The binder described here covers a strand-rich face of a bacterial pyrimidine/purine nucleoside phosphorylase, an enzyme that uses phosphate to split nucleosides into base and sugar phosphate. The target sequence may be a single domain of that protein. The binder is a nanobody, a single antibody domain that reaches its target mainly through three loops, CDR1, CDR2 and CDR3.

Target sequence: MSDKFDNVSVGKKANVFFDGKCVSHSVFFPDGSRKTVGVILPGSQLTFNVGAPELMEITSGTCDVKIAGEAAFKTYTAGTSFKVAENGSFDIHAKDEVNYVCSFG

Starting nanobody: QVQLQESGGGLVQAGGSLRLSCAASGSIDNVLLEGWYRQAPGKEREFVAGITEFDRLTYADSVKGRFTISRDNAKNTVYLQMNSLKPEDTAVYYCAVKGYRVDTKTNTMGSEYYYWGQGTQVTVSS

This is the structural model for those sequences.
Amino acid sequence: MSDKFDNVSVGKKANVFFDGKCVSHSVFFPDGSRKTVGVILPGSQLTFNVGAPELMEITSGTCDVKIAGEAAFKTYTAGTSFKVAENGSFDIHAKDEVNYVCSFG
Amino acid sequence: QVQLQESGGGLVQAGGSLRLSCAASGSIDNVLLEGWYRQAPGKEREFVAGITEFDRLTYADSVKGRFTISRDNAKNTVYLQMNSLKPEDTAVYYCAVKGYRVDTKTNTMGSEYYYWGQGTQVTVSS
Repeated sequence: MSDKFDNVSVGKKANVFFDGKCVSHSVFFPDGSRKTVGVILPGSQLTFNVGAPELMEITSGTCDVKIAGEAAFKTYTAGTSFKVAENGSFDIHAKDEVNYVCSFG
Repeated sequence: QVQLQESGGGLVQAGGSLRLSCAASGSIDNVLLEGWYRQAPGKEREFVAGITEFDRLTYADSVKGRFTISRDNAKNTVYLQMNSLKPEDTAVYYCAVKGYRVDTKTNTMGSEYYYWGQGTQVTVSS
């Protein structure tokens, strides 16, 4: 998998969550889709709300994730991913610096 | 608030042409795609054609080569030129704008929204 996106526009204003514990930028593709690329700081324990359905792909680091409605946390590392349904939520506990790509829809 | 108004629908013989227009009014922020969808009776609404902010044109396979989407930014209007129409193109055609929103105050990573026109009927007779 490539570590770069080609032929995209990048939103200049960062999306800043939880007072800076998670920061991302929107990336816009020619086909009209949007992804975000972001980082979650080490030791963060965050709960995100989900609007559109999401695919969260972990690109570096290690985190534990519990999706609302599931019984337990599961560990994710680079090259792994999880999906969250429309209007869902998830808890994410970053053990170290976690980088991700989030896709919507 | 965005208001979308379609025009140009009607009855046409197979092989004929129609041109649909979609005039947009109001404020449009965070646009991913502007375009057209259609819905035949008893079927789900399906994508027809769209324009992204990269001016990239996309078409459903079933209309490729027959339909052309274009935009007049001065008039805030999107057009769908439909040539070589077939009976299976019969549907209500909806103008659509796909947008997105990020809400960092509620820690919501993203939502996608569609704004829809009221639809215009296209009927293609054999």

Residues are numbered sequentially along each chain, not by an antibody scheme. The covered face is a mixture. Target residues Phe17, Phe28, Phe29, Phe48, Tyr100 and Phe104 offer greasy and aromatic surface, Arg34 and Glu54 add opposite charges, and Pro30, Asp31 and Gly32 form a loop at one side. Exposed backbone at Asn49, Gly51 and Ala52 can pair with a binder loop.

In the starting design, binder Leu32 (CDR1) rested on target Phe28 and Arg34. Binder Phe54 (CDR2) reached Phe28, Phe29 and Pro30, and the long CDR3 ran alongside Asn49 and put Met109 among Phe48, Tyr100 and Phe104. Every structure below is a model, and every gain, loss or tie is a computed estimate, not a laboratory result.

## Variant 1: E53Q/N107G

The first variant changed two loops of the starting design. In CDR2, Glu53 had no steady contact with the target. In CDR3, Asn107 lay against target Phe17 and Phe18, used its side chain to hydrogen-bond the backbone of Phe18, and paired backbone to backbone with Asn49.

The modelled interaction gets stronger, so both edits were carried forward. Gly107 kept the backbone pairing with Asn49 but lost the side-chain contacts, while Gln53 only grazed Phe28. Nearby, binder Arg56 gained a hydrogen bond to target Asn7, and Thr58 gained one to the backbone of Pro30. Thr52 lost its own bond to that backbone. The contacts do not show which edit mattered more.

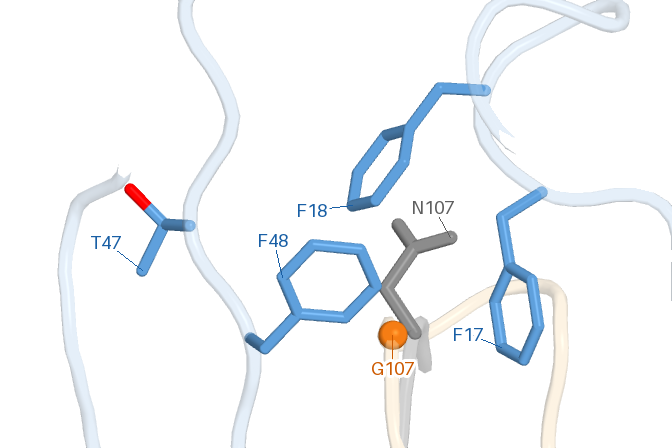
Close-up of N107G near target Phe17, Phe18, Thr47 and Phe48, with the old side chain in gray, the new one in orange and target residues in blue. Only one of the repeated predictions is pictured each time, with dashes for its possible hydrogen bonds; a bond that most other predictions lack is treated as absent in the text.

## Variant 2: L32D/R56K

Leu32 in CDR1 rested on target Phe28 and Arg34. Arg56 in CDR2 touched Pro30 and hydrogen-bonded Asn7. This variant put aspartate at the first position and lysine at the second.

It is expected to be a much weaker binder, and the best design so far stayed in place. Asp32 did form a salt bridge with target Arg34, but its contact with Phe28 was gone. Lys56 lost the bond to Asn7 and kept only a glancing touch on Pro30. A likely reason is that one new charge pair did not repay the lost greasy contact and hydrogen bond, though the two edits cannot be separated.

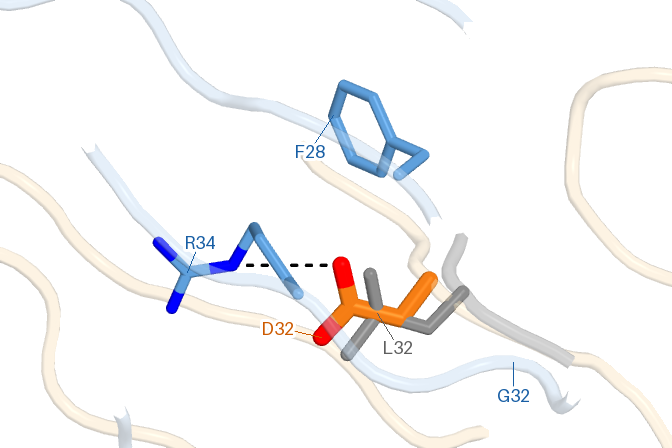
Close-up of L32D beside target Phe28, Gly32 and Arg34.

## Variant 3: T52W/R56H

Both edits fell in CDR2. Thr52 made only light contact with target Phe29, Pro30 and Gly32, and Arg56 held Asn7 and Pro30 as before.

The pair is strongly disfavored by the calculation, and neither edit was kept. Trp52 settled on Gly32, and His56 lost the hydrogen bond to Asn7. The bond from binder Thr58 to the backbone of Pro30 also disappeared. Tryptophan's bulk may have disturbed its neighbors, but the histidine edit could equally account for part of the drop.

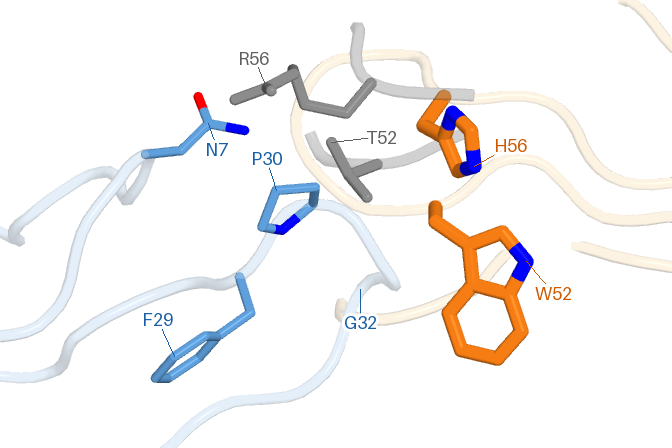
Close-up of T52W and R56H near target Asn7, Phe29, Pro30 and Gly32.

## Variant 4: L32T/F54H

Leu32 again touched target Phe28 and Arg34. Phe54, in CDR2, lay against Ser9 and Phe28. Threonine and histidine took their places.

This variant scores far below the best design so far, which was retained. Thr32 still reached Phe28 but not Arg34, and His54 kept both of its predecessor's contacts. Binder Arg56 lost its bond to Asn7. Both new side chains are more polar than the ones they replaced, which probably suits the Phe28 surface less well.

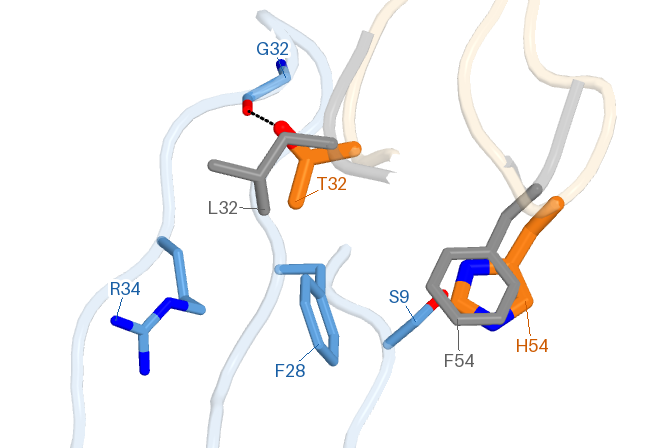
Close-up of L32T and F54H around target Ser9, Phe28, Gly32 and Arg34.

## Variant 5: S111N

This was a single edit near the end of CDR3, where Ser111 lightly brushed target Gly51 and Ala52. Asparagine is larger and still polar.

The calculation sees essentially no difference, and serine was retained. Asn111 made firmer contact with Gly51, yet the prediction did not move. Contact with a glycine at this edge appears to add little.

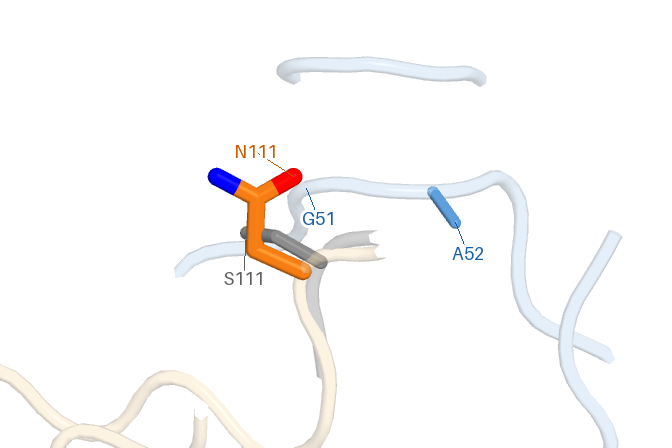
Close-up of S111N beside target Gly51 and Ala52.

## Variant 6: M109E

Met109, in CDR3, sat among target Phe48, Glu54, Met56, Tyr100, Cys102 and Phe104, and its backbone hydrogen-bonded Arg34. Here a greasy side chain gave way to a negatively charged one.

The edit is predicted to boost binding, and it became part of the best design so far. Glu109 hydrogen-bonded Ser24, Thr36 and Tyr100, while still touching Phe17 and Phe104 and keeping the backbone bond to Arg34. Binder Thr108 also gained a bond to the backbone of Asn49. The likely reason is that this mostly aromatic patch contains polar groups that methionine could not satisfy. As a single edit, M109E can take the credit itself.

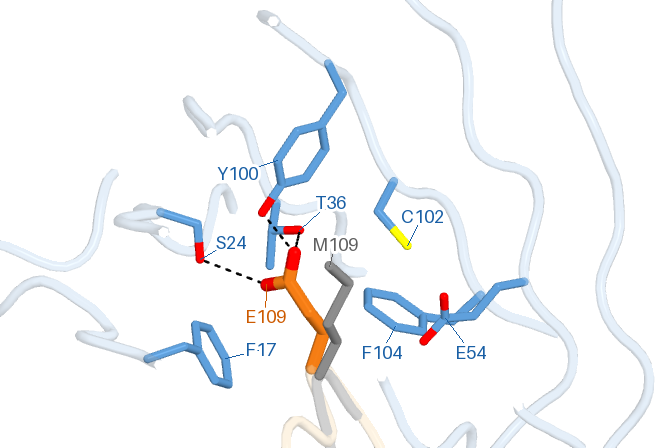
Close-up of M109E among target Phe17, Ser24, Thr36, Glu54, Tyr100, Cys102 and Phe104.

## Variant 7: T52N/T106R

Thr52 in CDR2 made light contact with target Phe29, Pro30 and Gly32. Thr106 in CDR3 formed a backbone hydrogen bond to Asn49. Asparagine and arginine replaced them.

The pair is favored by the calculation, and both edits were carried forward. The side chain of Asn52 hydrogen-bonded the backbone of Phe29 and rested on Pro30. Arg106 held Asn49 with additional backbone bonding and direct contact. Binder Lys98 also gained a bond to the backbone of Gly32. Asparagine's polar side chain plausibly suits the exposed backbone here, but the gain cannot be divided between the edits.

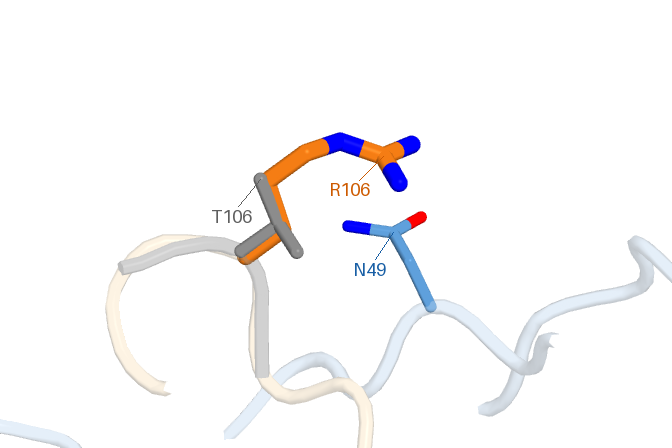
Close-up of T106R next to target Asn49.

## Variant 8: F54L/E109K

Phe54 lay on target Ser9 and Phe28. Glu109 held its hydrogen bonds to Ser24, Thr36 and Tyr100. This variant shortened the first side chain and reversed the charge of the second.

The modelled interaction gets weaker, so the previous design stood. Leu54 touched more residues than phenylalanine had, adding Val8, Phe29 and Pro30. Lys109 made a salt bridge with target Glu54 but lost all three side-chain hydrogen bonds. Losing those bonds may have cost more than the salt bridge returned, although the leucine edit shares the result.

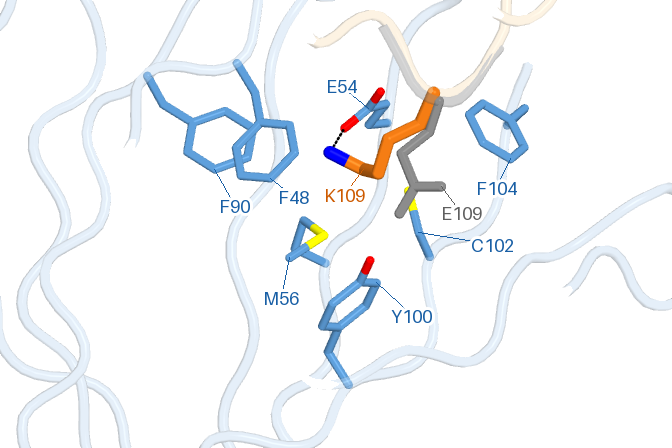
Close-up of E109K near target Phe48, Glu54, Met56, Phe90, Tyr100, Cys102 and Phe104.

## Variant 9: V102A/G107D

Both edits were in CDR3. Val102 contacted target Phe17, and Gly107 paired through its backbone with Asn49.

The variant is predicted to diminish binding sharply, and both edits were dropped. Ala102 no longer reached Phe17 and only grazed Arg34. Asp107 kept its backbone pairing and touched Phe18, but neighboring Arg106 lost its backbone-to-backbone pairing with Asn49. Alanine is probably too small to cover Phe17, while the share due to aspartate remains unknown.

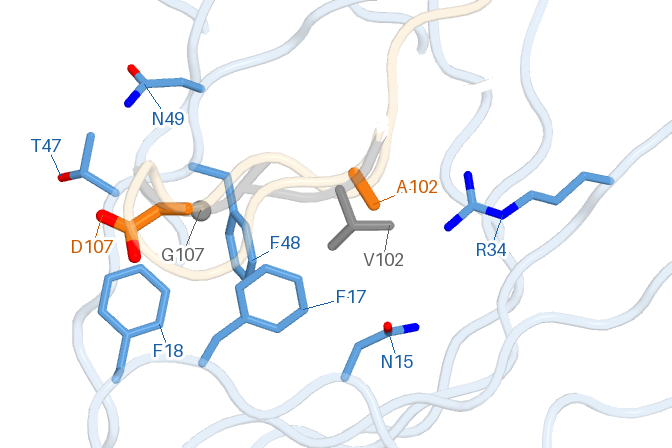
Close-up of V102A and G107D around target Asn15, Phe17, Phe18, Arg34, Thr47, Phe48 and Asn49.

## Variant 10: E109R

Glu109 was edited alone, with its contacts to target Phe17, Thr36, Tyr100 and Phe104 and its three side-chain hydrogen bonds in place. Arginine is longer and carries the opposite charge.

The prediction is level with the best design so far, and glutamate was kept. Arg109 formed a salt bridge with target Glu54 and touched Phe17, Phe48, Met56, Cys102 and Phe104. It gave up the hydrogen bonds to Ser24, Thr36 and Tyr100. The new charge pair probably offset what was lost, giving two different solutions of similar predicted strength.

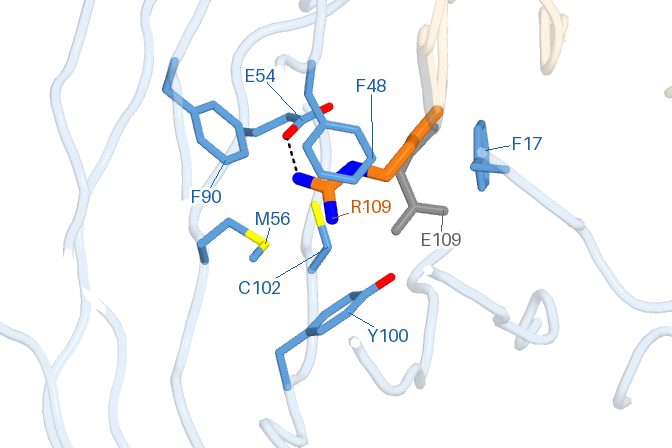
Close-up of E109R among target Phe17, Phe48, Glu54, Met56, Phe90, Tyr100 and Cys102.

## Variant 11: L32Q/V102I

Leu32 covered target Phe28 and Arg34, and Val102 touched Phe17. Glutamine replaced the leucine, and isoleucine, one carbon larger, replaced the valine.

This is expected to be a far weaker binder, and neither edit was retained. Gln32 hydrogen-bonded the backbone of Gly32 but left Phe28 and Arg34. Ile102 kept Phe17 and added Arg34. Binder Leu33 and Thr58 also lost their contacts with the Pro30 to Gly32 loop. A polar side chain at position 32 seems a poor exchange for a greasy one, though the pairing leaves some doubt.

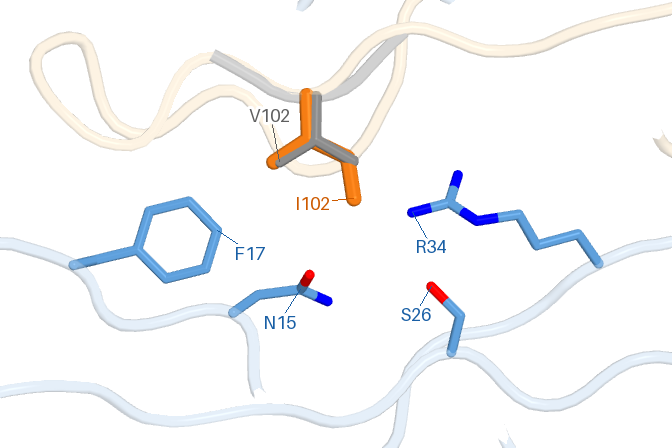
Close-up of V102I near target Asn15, Phe17, Ser26 and Arg34.

## Variant 12: K98S/E112W

Two CDR3 positions changed. Lys98 hydrogen-bonded the backbone of target Gly32, and Glu112 rested on Ala52.

The variant scores below the best design so far, which remained unchanged. Ser98 had no steady contact, whereas Trp112 kept Ala52 and added Phe104. Binder Leu32 lost its contact with Arg34, and Leu33 lost Gly32. Serine is much shorter than lysine and probably could not replace its bond. Whether tryptophan helped or hurt is unclear.

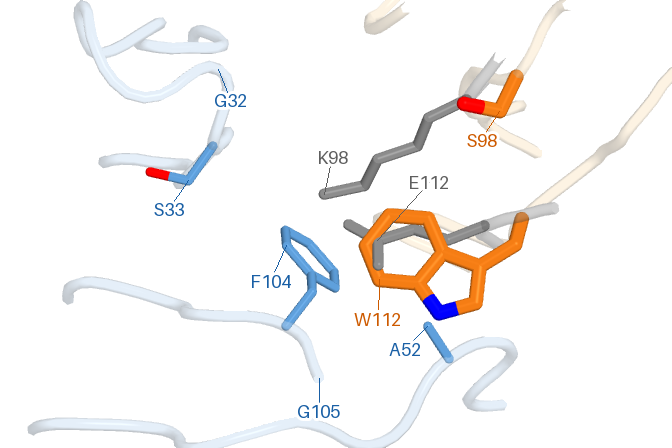
Close-up of K98S and E112W near target Gly32, Ser33, Ala52, Phe104 and Gly105.

## Variant 13: N52L/Q53W

These neighbors sit in CDR2. Asn52 hydrogen-bonded the backbone of target Phe29 and touched Pro30, while Gln53 lay on Phe28. Both were exchanged for greasy side chains.

The pair is heavily disfavored by the calculation, and the polar residues stayed. Leu52 moved its contact to Gly32 and could not replace asparagine's hydrogen bond. Trp53 still reached Phe28, but binder Phe54 no longer did. Thr58 also lost its bond to the backbone of Pro30. The lost polar contacts are a plausible cause, with the contribution of each edit unresolved.

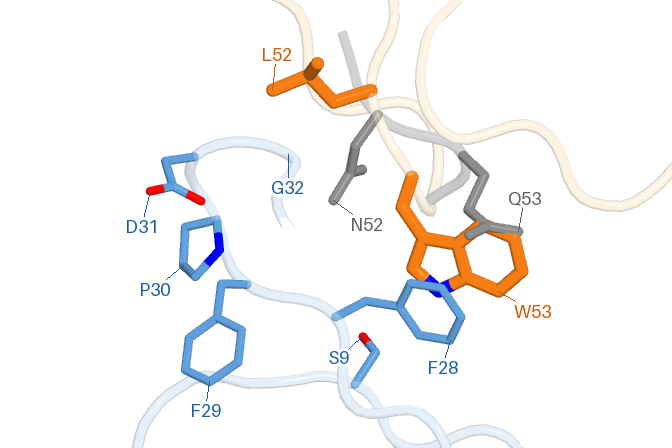
Close-up of N52L and Q53W near target Ser9, Phe28, Phe29, Pro30, Asp31 and Gly32.

## Variant 14: S111I

Ser111 was edited alone once more, this time to a greasy residue. It had only a slight touch on target Gly51 and Ala52.

The predicted strength is unchanged, and serine remained. Ile111 brushed the same two residues just as lightly, while binder Thr108 gained contact with Asn49. With so little contact before or after, the side chain here seems to have little influence.

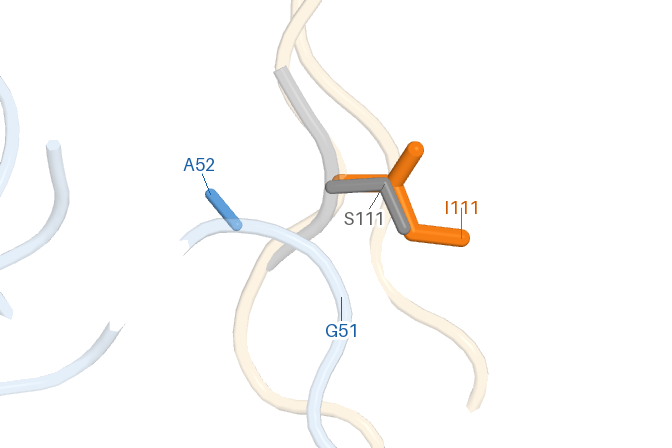
Close-up of S111I beside target Gly51 and Ala52.

## Variant 15: T58R/G110N

Thr58 in CDR2 hydrogen-bonded the backbone of target Pro30 and touched Asp31. Gly110 in CDR3 paired backbone to backbone with Ala52.

The modelled interaction gets much weaker, and both original residues were kept. Arg58 had no steady contact, even with acidic Asp31 close to the old threonine. Asn110 preserved the backbone pairing and added contacts with Ala52 and Phe104. The loss of threonine's contacts is the visible deficit, but the asparagine may also have contributed.

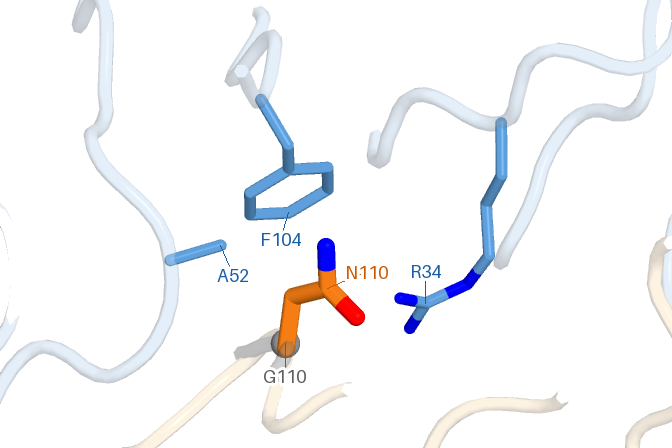
Close-up of G110N near target Arg34, Ala52 and Phe104.

## Variant 16: L32S/Q53F

Leu32 touched target Phe28 and Arg34, and Gln53 touched Phe28. The variant placed a small polar residue at the first position and an aromatic one at the second.

It is predicted to bind far less well, so neither edit was adopted. Ser32 merely grazed Gly32. Phe53 covered Ser9 and Phe28, but Asn52 exchanged its bond to the backbone of Phe29 for one to Pro30. The added aromatic contact evidently did not rescue the pair, perhaps because serine is too small and polar to replace leucine.

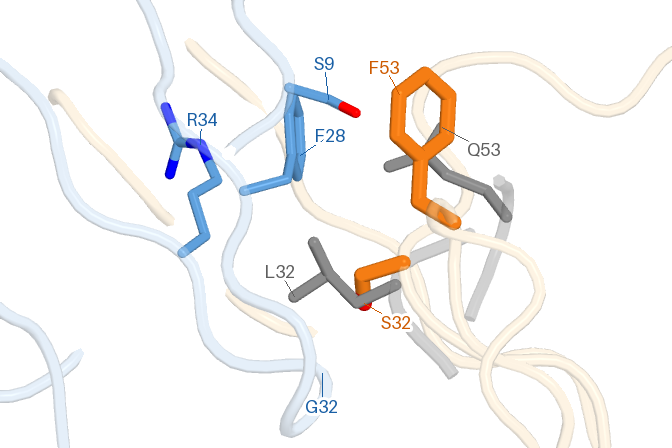
Close-up of L32S and Q53F around target Ser9, Phe28, Gly32 and Arg34.

## Variant 17: L33Y/T58D

Leu33 in CDR1 rested on target Gly32. Thr58 in CDR2 held the Pro30 backbone and touched Asp31. Tyrosine and aspartate replaced them.

The calculation puts this variant far below the best design so far, which was kept. Neither new residue made a steady contact, and binder Lys98 lost its bond to the backbone of Gly32. Placing a negative charge near target Asp31 may be unfavorable, but the tyrosine edit prevents a firm assignment.

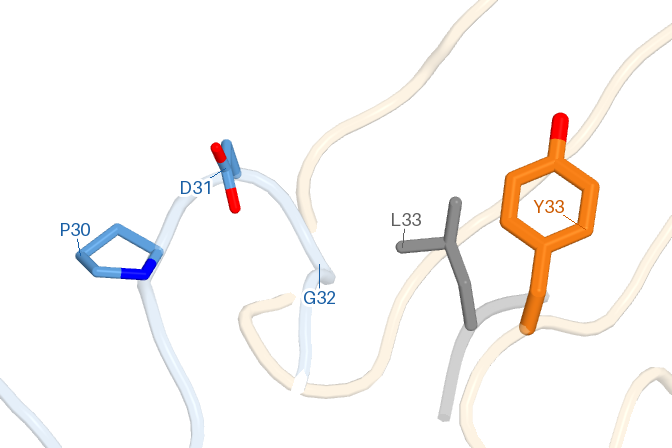
Close-up of L33Y near target Pro30, Asp31 and Gly32.

## Variant 18: L33K/V102Y

Leu33 touched target Gly32, and Val102 touched Phe17. Lysine and tyrosine were tried in their places.

Predicted binding falls steeply, and both edits were discarded. Lys33 had no steady contact. Tyr102 shifted to Asn15 and lost Phe17, while binder Leu32 lost Arg34. Tyrosine may simply be too large for the space valine occupied, although the lysine edit could also explain the result.

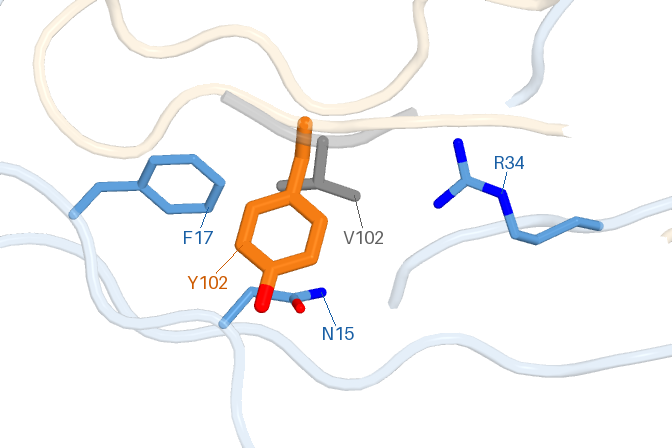
Close-up of V102Y near target Asn15, Phe17 and Arg34.

## Variant 19: F54V

Phe54 was edited alone. It lay against target Ser9 and Phe28, and valine is also greasy but smaller and not aromatic.

The edit is expected to give a much weaker binder, and phenylalanine was retained. Val54 only skimmed Ser9, Phe28, Phe29 and Pro30, and binder Leu33 lost its contact with Gly32. The likely reason is size: valine offers too little surface to cover this patch. With no second edit, the drop belongs to F54V.

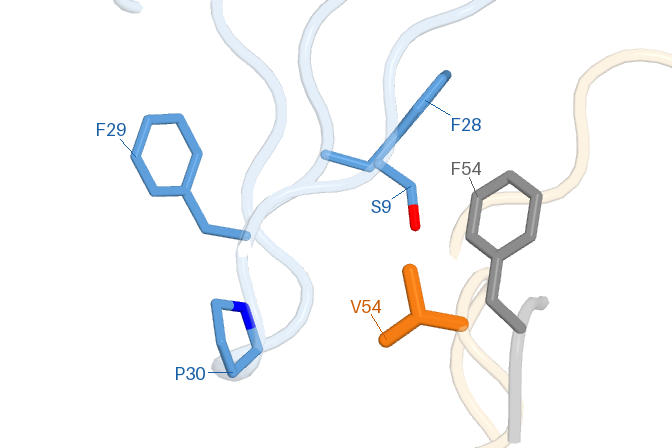
Close-up of F54V near target Ser9, Phe28, Phe29 and Pro30.

## The overall best design

The overall best design is the one reached at variant 7. It carries T52N, E53Q, T106R, N107G and M109E, its interface is modelled with confidence, and it is predicted to bind far more strongly than the starting nanobody.

Final nanobody: QVQLQESGGGLVQAGGSLRLSCAASGSIDNVLLEGWYRQAPGKEREFVAGINQFDRLTYADSVKGRFTISRDNAKNTVYLQMNSLKPEDTAVYYCAVKGYRVDTKRGTEGSEYYYWGQGTQVTVSS

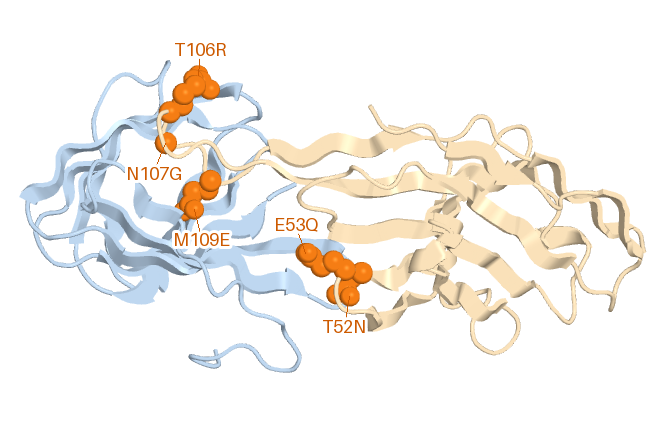
The whole final complex, with the target in pale blue, the binder in pale orange and the side chains that differ from the start shown as orange spheres.

## What this target wants from a binder

The clearest lessons come from single edits. At binder position 54, the predictions favor a large aromatic side chain over target Ser9 and Phe28, since valine alone brought a large loss. Histidine and leucine also appeared in weaker variants, but each had a partner edit. At position 109, the predictions favor a side chain that can use the polar groups within the aromatic patch. Glutamate did so by hydrogen-bonding Ser24, Thr36 and Tyr100, and arginine matched it through target Glu54. Lysine was tried only alongside F54L, so its own effect is unknown.

Other lessons are less certain because the edits came in pairs. Position 32 seems to want a greasy leucine over Phe28 and Arg34, as aspartate, threonine, glutamine and serine all appeared in much weaker variants. Leu33 and Val102 also look worth keeping: no replacement tried at either gave a gain, and valine's modest size appears to suit Phe17. Near the Pro30 loop, the predictions favor small or medium polar residues, with asparagine at 52, glutamine at 53 and threonine at 58. Bulky or greasy replacements at 52 and 53, and charged ones at 58, came with large losses. Arg56 and Lys98 are best left to hold Asn7 and the Gly32 backbone.

Along CDR3, the backbone pairing with Asn49 and Ala52 deserves protection. Arginine at 106 and glycine at 107 belong to favored pairs, while aspartate at 107 and asparagine at 110 belong to strongly disfavored ones. Position 111 tolerated both a polar and a greasy replacement, so it offers freedom but little expected gain.

The broader caution is that a new contact is not automatically an improvement. Several variants gained a salt bridge or aromatic contact and were still predicted to be weaker, so a new interaction has to be weighed against those it displaces.